Q: What is the target?

A: It is a polysaccharide pyruvyl transferase domain-containing protein from Actinomycetota. The site combines a long loop with neighbouring helices and shorter loops, mixing hydrophobic side chains with arginines.

Q: The target sequence is: MRWRPRPMHHLTIVSTTVADRVTVAGWVGSTNLGDELLFRVLRGLLADRGVTVGAPSVDPVSTTTVHDVEAFGHFGPSALRRSLVTSDAFVFGPGGLLQDETSIWNLPYHLRRLRSVRRVGIPWAGIGLGADGLITERGRSRVRQALVGHTAIAVRDEPSAEALRALGVDRVVRSADLAFLAEPPTISKDGALGVCLRAPQSGRLRPGVLDTGRTWSEDRAAALAAALDDTCRDTGLTTRFVALDAPTDSVLHRQVADRMATPAEVVEPDLDGVVGALARVDAVATMRYHGAVLAALSGAAVVALPYSPKLRSLANDLGPGATVHEGEAGGLVAAVSSVLTGRSHLADAVYYLRTLAGRNIDVLDSLLEAA

The starting minibinder, 76 residues long, is: MIRFREKYENLNLVIEIEPEGDYVLIRVRVTYIDKDGEPRVLELEMETPKPYFLAFSREELFEELKDDVKELIEEQ

The predicted pose of the binder on its target:
């Protein structure tokens, strides 16, 4: 199956002014390759339409270099206002921005940008958003207050759509993650089980000394190493740890790899290499959402090690080629063997999810026409 | 390391902020008199990505932090 941007007949020129420049405000310039990939996909859609991009960034120099956009510092209101006053429209997204799990400041950080947009008075839409992590009533109230209205909000999964509809958001479009629109290379599988680990989020106050989870106990690392050795012996797949956020993920990957008896490789792809790195694995065991998306795009079976509702939802959408594995080390061999058996079902599920992801394009095109 | 004190209702807070790579570790020591008249001390920790910390003024950071502290105390 092959995805495409919207056919040209849906973009028929009707002799109206179309947008020339947009400001896109998600999360870009970090070490998280999932977020960088989402931005790359959206930027590509805008470039195909002749639209230039301004973006607040954690690292504007890197974002300018990597994405070839007008990047500016993400703090301070003046840079954002300067970008908005020269833009025809604003895109809120992409990413899992509507959550209060990673930090108590996440929602204030993202939502106050919409106040600036409203003051300038340009049209806007939500594109490629996730809202499955709204865990407090205070967070839900803020999202309700910021998003209720006639603006289209495209979200990547059904739990996000349900959450926003429950808040009274009028025009929720259930889509799929923008990463499903990425173009995977045609590449041979190389007999690997990909492994994508992550640390948990600790963005709310808790009593006692914080355990960040950025290193694991000896027992935990050894248990997973033994399970991966058994999986290699059972399936013949060698282990390849693939970092989606290298500064933190590779620490965990090396802890486990150092305790393995069977072959293990630890890789840190860059943005250009991450799609290919996950395209060549035969299966993935992942705590990372985009580890699952990129593997599935290329027909690799998925074992979801869920630390969040979004990964559970994705595994359910992928069908028999994926499973939600509640144990970490325990039962891993069986989970991997099971999803390899169901792998042939992935193509249909991926086709459906790519079709849903196309709804982000419909929302984007409507925004650009109204500008 | 940054350390400062805040008062909010009957709560006295000592807040310590320590950068750690791409994250900021936040420690809060709360002292107060509970509903039964007993002195209480809570020692709380969290972390947050450094870019969020850099995007706000001290006053804005505290406004969110105090709500989180208050919720934990109400769970007592």
């Amino acid at each position: 199956m092959r995805w495409r941007p919207r056919p040209m007949h849906h973009l028929t020129i009707v002799s109206t002014t179309v947008a020339d420049r947009v400001t896109v405000a998600g999360w870009v310039g970090s070490t998280n390759l999932g977020d960088e990939l989402l931005f790359r996909v959206l930027r590509g859609l805008l470039a195909d339409r002749g639209v230039t991009v301004g973006a607040p960034s954690v690292d504007p120099v890197s974002t300018t270099t990597v994405h070839d956009v007008e990047a500016f510092g993400h703090f301070g209101p003046s840079a954002l206002r300067r970008s908005l006053v020269t833009s025809d429209a604003f895109v809120f997204g992409p990413g899992g921005l509507l959550q209060d799990e990673t930090s108590i400041w996440n929602l204030p950080y993202h939502l106050r940008r919409l106040r600036s947009v409203r003051r300038v008075g340009i049209p806007w839409a939500g594109i490629g958003l996730g809202a499955d992590g709204l865990i407090t009533e205070r967070g839900r109230s803020r999202v309700r207050q910021a998003l209720v209205g006639h603006t289209a909000i495209a979200v990547r999964d059904e739990p996000s759509a349900e959450a926003l509809r429950a808040l009274g958001v009028d025009r929720v479009v259930r889509s799929a993650d923008l990463a499903f629109l990425a173009e995977p290379p045609t590449i041979s599988k190389d007999g690997a089980l990909g492994v994508c680990l992550r640390a948990p989020q600790s963005g709310r106050l808790r009593p006692g000394v914080l355990d960040t989870g950025r290193t694991w106990s000896e027992d935990r690392a050894a248990a997973l190493a033994a399970a991966l050795d058994d999986t290699c012996r059972d399936t013949g797949l060698t282990t390849r740890f693939v970092a989606l956020d290298a500064p933190t993920d590779s620490v965990l990957h090396r802890q486990v790899a150092d305790r393995m008896a069977t072959p293990a490789e630890v890789v840190e792809p860059d943005l250009d290499g991450v799609v290919g790195a996950l395209a060549r694995v035969d299966a993935v065991a992942t705590m990372r959402y985009h580890g699952a998306v990129l593997a599935a795009l290329s027909g690799a079976a998925v074992v979801a090690l869920p630390y969040s509702p979004k990964l559970r939802s994705l595994a359910n959408d992928l069908g028999p080629g994926a499973t939600v594995h509640e144990g970490e080390a325990g039962g891993l061999v069986a989970a991997v063997s099971s999803v390899l058996t169901g792998r042939s079902h992935l193509a249909d599920a991926v086709y459906y999810l790519r079709t849903l992801a196309g709804r982000n394009i419909d929302v984007l095109d409507s925004l650009l026409e109204a500008a | 390391m940054i350390r400062f004190r805040e008062k909010y209702e009957n709560l006295n807070l000592v807040i310590e902020i320590e950068p750690e790579g791409d994250y900021v570790l936040i420690r809060v020591r709360v002292t107060y008199i509970d509903k039964d008249g007993e002195p209480r001390v809570l020692e709380l920790e969290m972390e947050t990505p450094k870019p969020y910390f850099l995007a706000f003024s001290r006053e804005e950071l505290f406004e969110e932090l105090k709500d989180d502290v208050k919720e934990l105390i109400e769970e007592q």

What kind of evidence is there?

A: Structures and binding outcomes alike are computer predictions, not measurements. Each round alters the running best, initially the starting design.

Q: Round 1 is E43N, on binder strand 4. What happens?

A: Glu43 makes a backbone hydrogen bond with target Gly208. Predicted binding is about the same, so the swap is dropped. Asn43 keeps the bond, which probably depends little on the side chain.

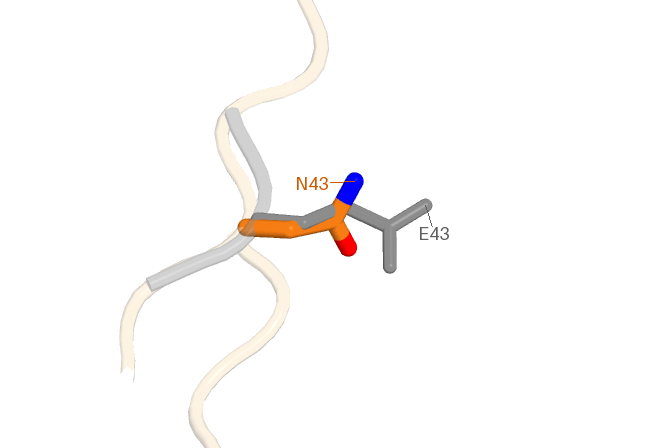
E43N is shown with the old side chain gray and the new one orange; target residues, blue in close-ups, are too distant to be drawn here. Each close-up shows one of several predicted models, with close polar atoms joined by dashes; some don't hold up in repeat predictions, and the text doesn't count them.

Q: What about M46F, on the same strand?

A: Met46 nestles among target Ile104, Trp105, Gly203, Arg204 and Leu205. The swap makes predicted binding far weaker. Phe46 loses target Arg204, and binder Asp68 loses its hydrogen bond to target Leu205, though it gains a salt bridge to target Arg138. A rigid ring may fit this space less well than flexible methionine.

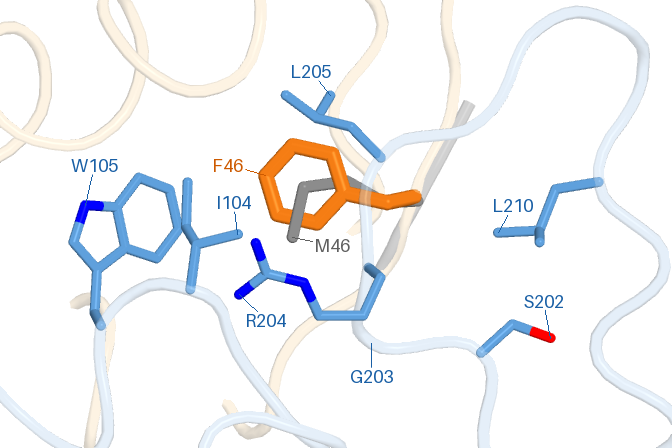
M46F is shown among target Ile104, Trp105, Arg204 and Leu205.

Q: And E47D, next door?

A: Glu47 pairs backbones with target Ser202, touches target Leu210 and Thr212, and forms a salt bridge with target Arg214. Predicted binding is weaker. Asp47 retains the pairing and salt bridge but loses Thr212, suggesting that reach matters even when charge is preserved.

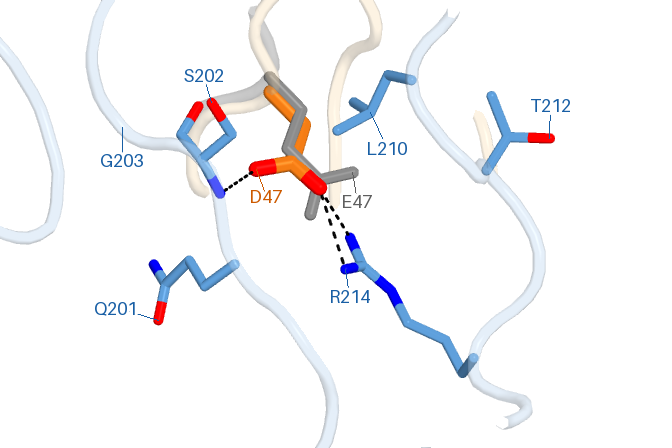
E47D appears with target Ser202, Leu210, Thr212 and Arg214.

Q: Round 4 combines E45K+M46Q+P51L. How does it fare?

A: Beside Met46, binder Glu45 hydrogen-bonds to the target backbone at Arg206 and Leu210. Pro51, in helix 1, rests against target Trp27 and Val58. Together the swaps weaken predicted binding. Leu51 keeps both contacts, but Lys45 loses the Leu210 hydrogen bond, Gln46 leaves target Ile104 and Trp105, and binder Glu47 unpairs from target Ser202. Polar glutamine may suit its hydrophobic surroundings poorly, though no swap is isolated.

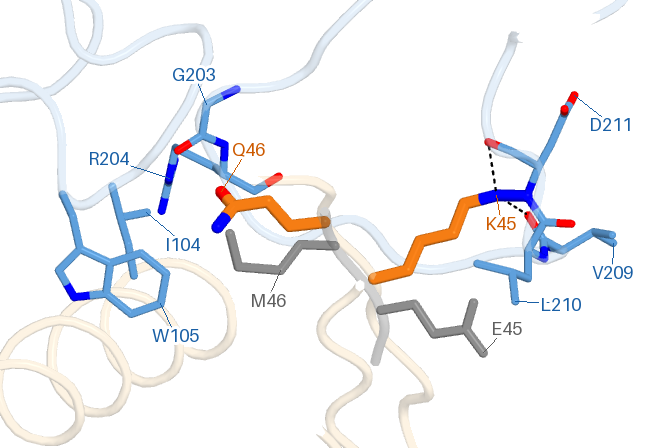
M46Q and E45K are drawn with target Ile104, Trp105, Arg204 and Leu210.

Q: What does L65M do in helix 2?

A: Leu65 contacts target Ile104, Trp105 and Leu205. Predicted binding hardly changes, and leucine stays. Met65 touches only Trp105, so the contacts do not explain the tolerance.

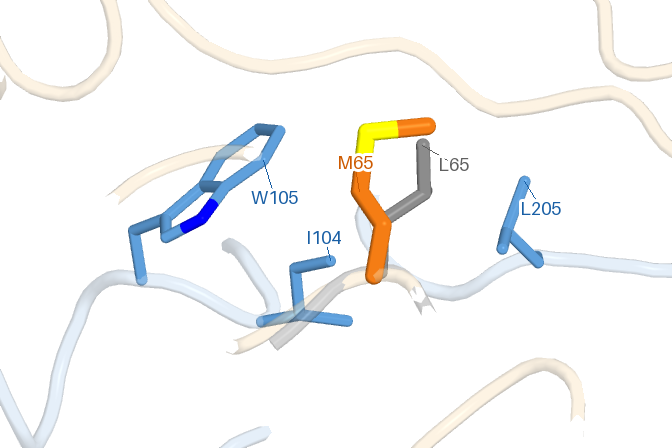
L65M is shown beside target Ile104, Trp105 and Leu205.

Q: And A55D, in helix 1?

A: Ala55 lies against target Tyr109, and its backbone hydrogen-bonds to target Arg112. Predicted binding comes out weaker. Asp55 keeps both contacts, adding a salt bridge to Arg112 and a hydrogen bond to target Gly76. The contacts do not explain the decline; perhaps stripping water from the charge costs more than these bonds repay.

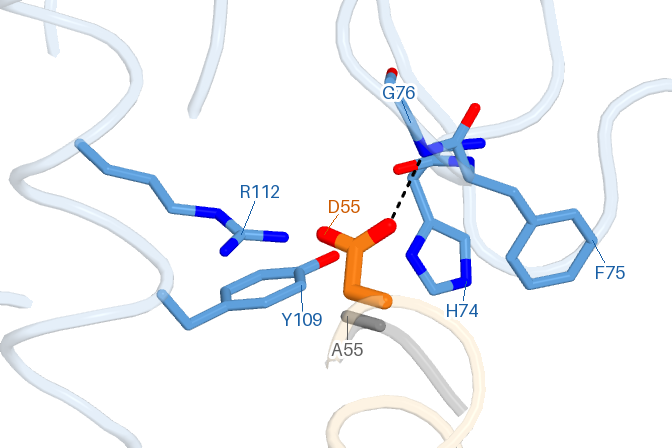
A55D appears with target Gly76, Tyr109 and Arg112.

Q: What comes of M46F+E47P+A55L?

A: Met46 and Glu47 hold the target's long loop, while Ala55 meets target Tyr109 and Arg112. Predicted binding is much weaker, and the binder cannot be placed reliably, so its new contacts are unknown. M46F is already harmful alone, and proline, lacking a backbone NH, could also disrupt strand pairing.

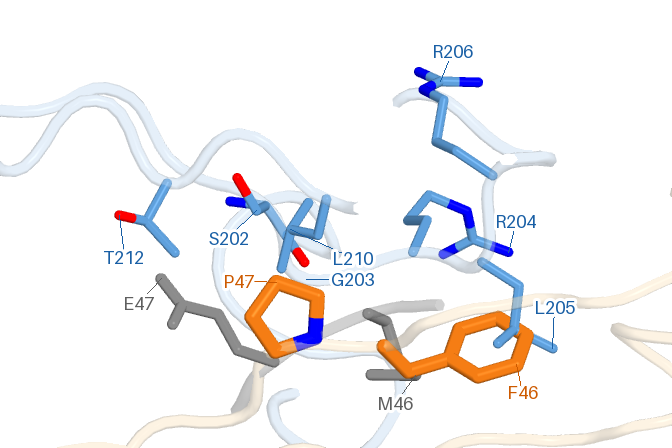
M46F and E47P are laid onto the earlier design's pose, beside target Ser202, Arg204, Leu205 and Leu210.

Q: Round 8 is L54A. Does it matter?

A: Leu54, in helix 1, only grazes target Phe75. Predicted binding stays level, leaving the starting design as the running best. Ala54 is similarly peripheral, so there is probably little to lose.

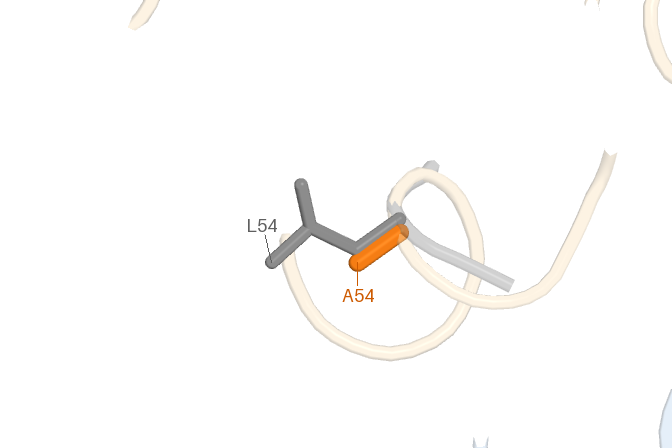
L54A is shown with no target residue near enough to draw.

Q: How about L72N, in helix 2?

A: Leu72 leans on target Leu205. Predicted binding is stronger, and this becomes the running best. Asn72 hydrogen-bonds to the backbone of Leu205, and binder Leu42 now meets target Pro207. The amide plausibly secures the loop through a backbone group that leucine's side chain cannot satisfy.

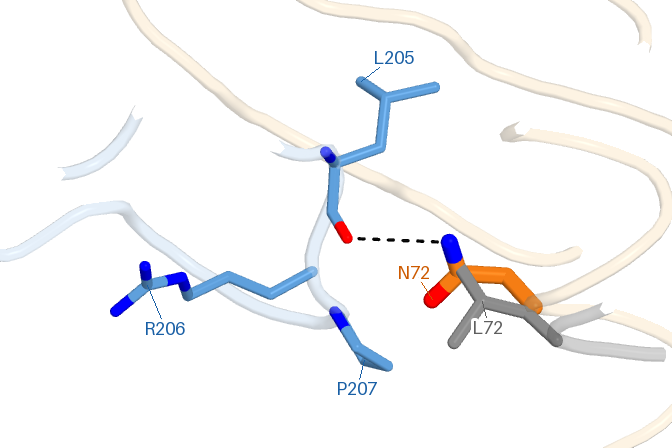
L72N is drawn with target Leu205, Arg206 and Pro207.

Q: With Asn72 in place, what does R29E+E45S+L61A do?

A: Arg29, on strand 3, has no lasting target contact. Glu45 engages target Arg206, Val209 and Leu210, and Leu61, in helix 2, touches and hydrogen-bonds to target Trp105. The combination gives weaker predicted binding and is dropped. Glu29 stays off the interface, and Ala61 keeps its contacts. Ser45 adds hydrogen bonds to target Gly208 but loses target Val209, while the binder's Leu42 and Glu47 lose target Pro207 and Thr212, respectively. Looser packing may be responsible, but the swaps cannot be separated.

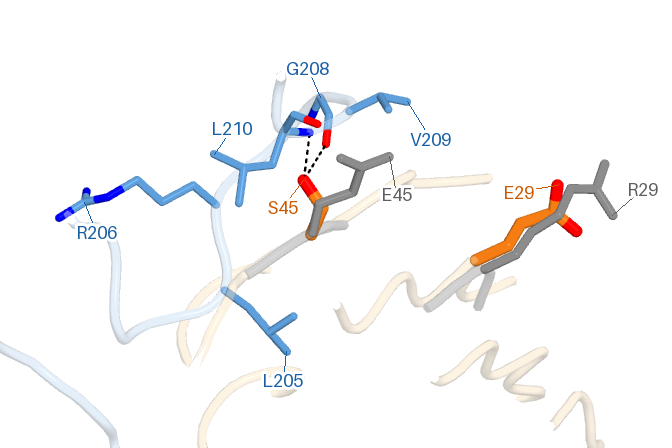
E45S and R29E appear with target Arg206, Gly208, Val209 and Leu210.

Q: And Y23F+F62L+D67L?

A: Tyr23, on strand 3, touches target Arg214. In helix 2, Phe62 makes no consistent target contact and Asp67 touches target Arg138. Predicted binding strengthens, so all three swaps join the running best. Phe23 keeps Arg214 and adds target Thr248, while binder Glu20 gains a salt bridge to Arg214. Leu62 remains off the interface, and Leu67 still meets Arg138. The added contacts around Arg214 may help, but no single swap can take the credit.

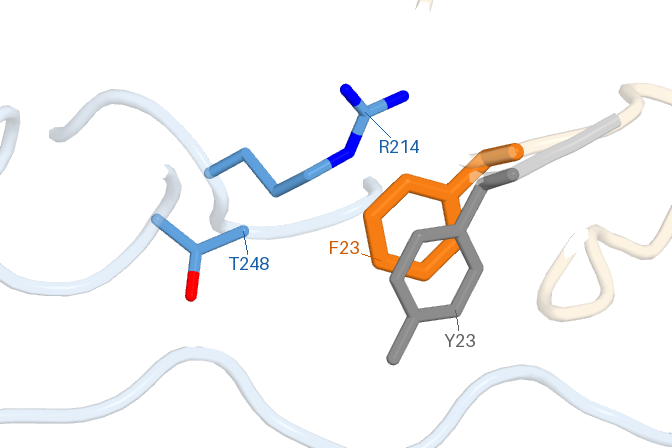
Y23F is shown with target Arg214 and Thr248.

Q: Round 12 changes strand 4 with L44I+E45D+M46Q. What follows?

A: Leu44 lies along target Leu205, Arg206 and Pro207; Glu45 pairs with Arg206; and Met46 spans target Ile104 and the long loop. Far weaker predicted binding follows. Ile44 touches only target Arg204, Asp45 only target Leu210, and Gln46 only target Gly203. Backbone pairing with target Arg206 and Ser202 disappears, suggesting that the swaps jointly pull the strand out of alignment.

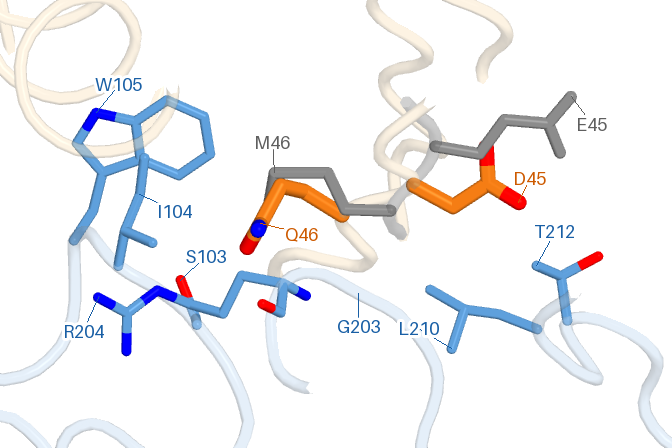
E45D and M46Q are drawn with target Ile104, Gly203, Arg204 and Leu210.

Q: What about L61Q, in helix 2?

A: Leu61 meets target Trp105 through packing and a backbone hydrogen bond. Predicted binding is essentially unchanged, and the swap is not kept. Gln61 loses the packing but retains the bond, so this side chain probably contributes little.

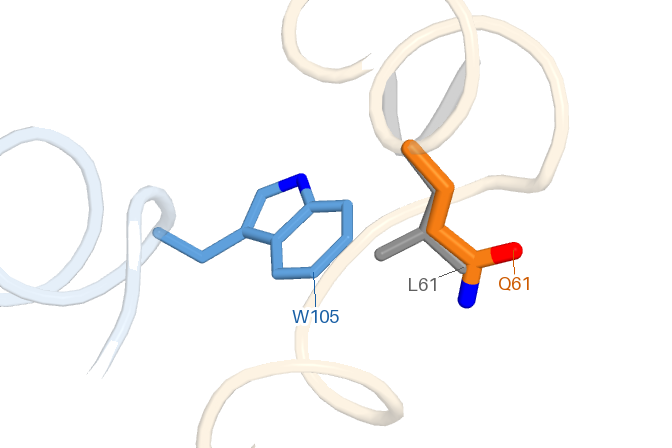
L61Q appears beside target Trp105.

Q: Which design is best overall?

A: The one carrying Y23F+F62L+D67L+L72N, with stronger predicted binding than the start and a confidently modelled interface: MIRFREKYENLNLVIEIEPEGDFVLIRVRVTYIDKDGEPRVLELEMETPKPYFLAFSREELLEELKLDVKENIEEQ

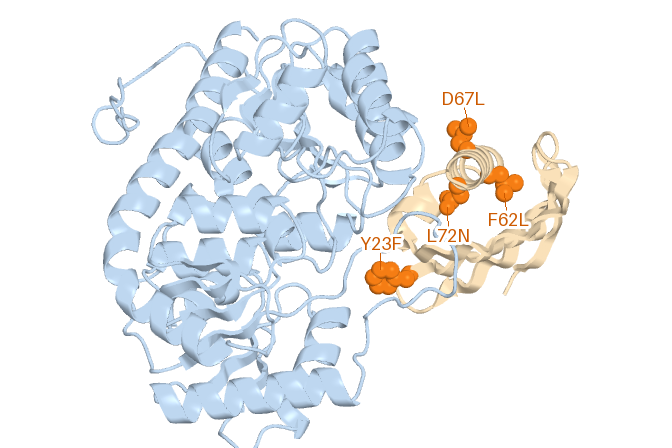
The whole final complex shows the target pale blue, the binder pale orange, and side chains that differ from the start as orange spheres.

Q: What does this target want from a binder?

A: The predictions favor a strand whose residues 43, 45 and 47 pair backbones with target Gly208, Arg206 and Ser202, with flexible, hydrophobic Met46 and long, acidic Glu47. Binder Tyr52 and Phe56, never varied, lay aromatic rings around target Tyr109, while the acidic residues of helix 2 meet target arginines. The predictions also favor a hydrogen-bonding asparagine at binder position 72 and, as a set, Phe23, Leu62 and Leu67.

Binder positions 43, 54, 61 and 65 tolerate the single swaps tried. The predictions argue against phenylalanine at 46, aspartate at 47 or 55, and combinations that loosen the strand from the target's loop.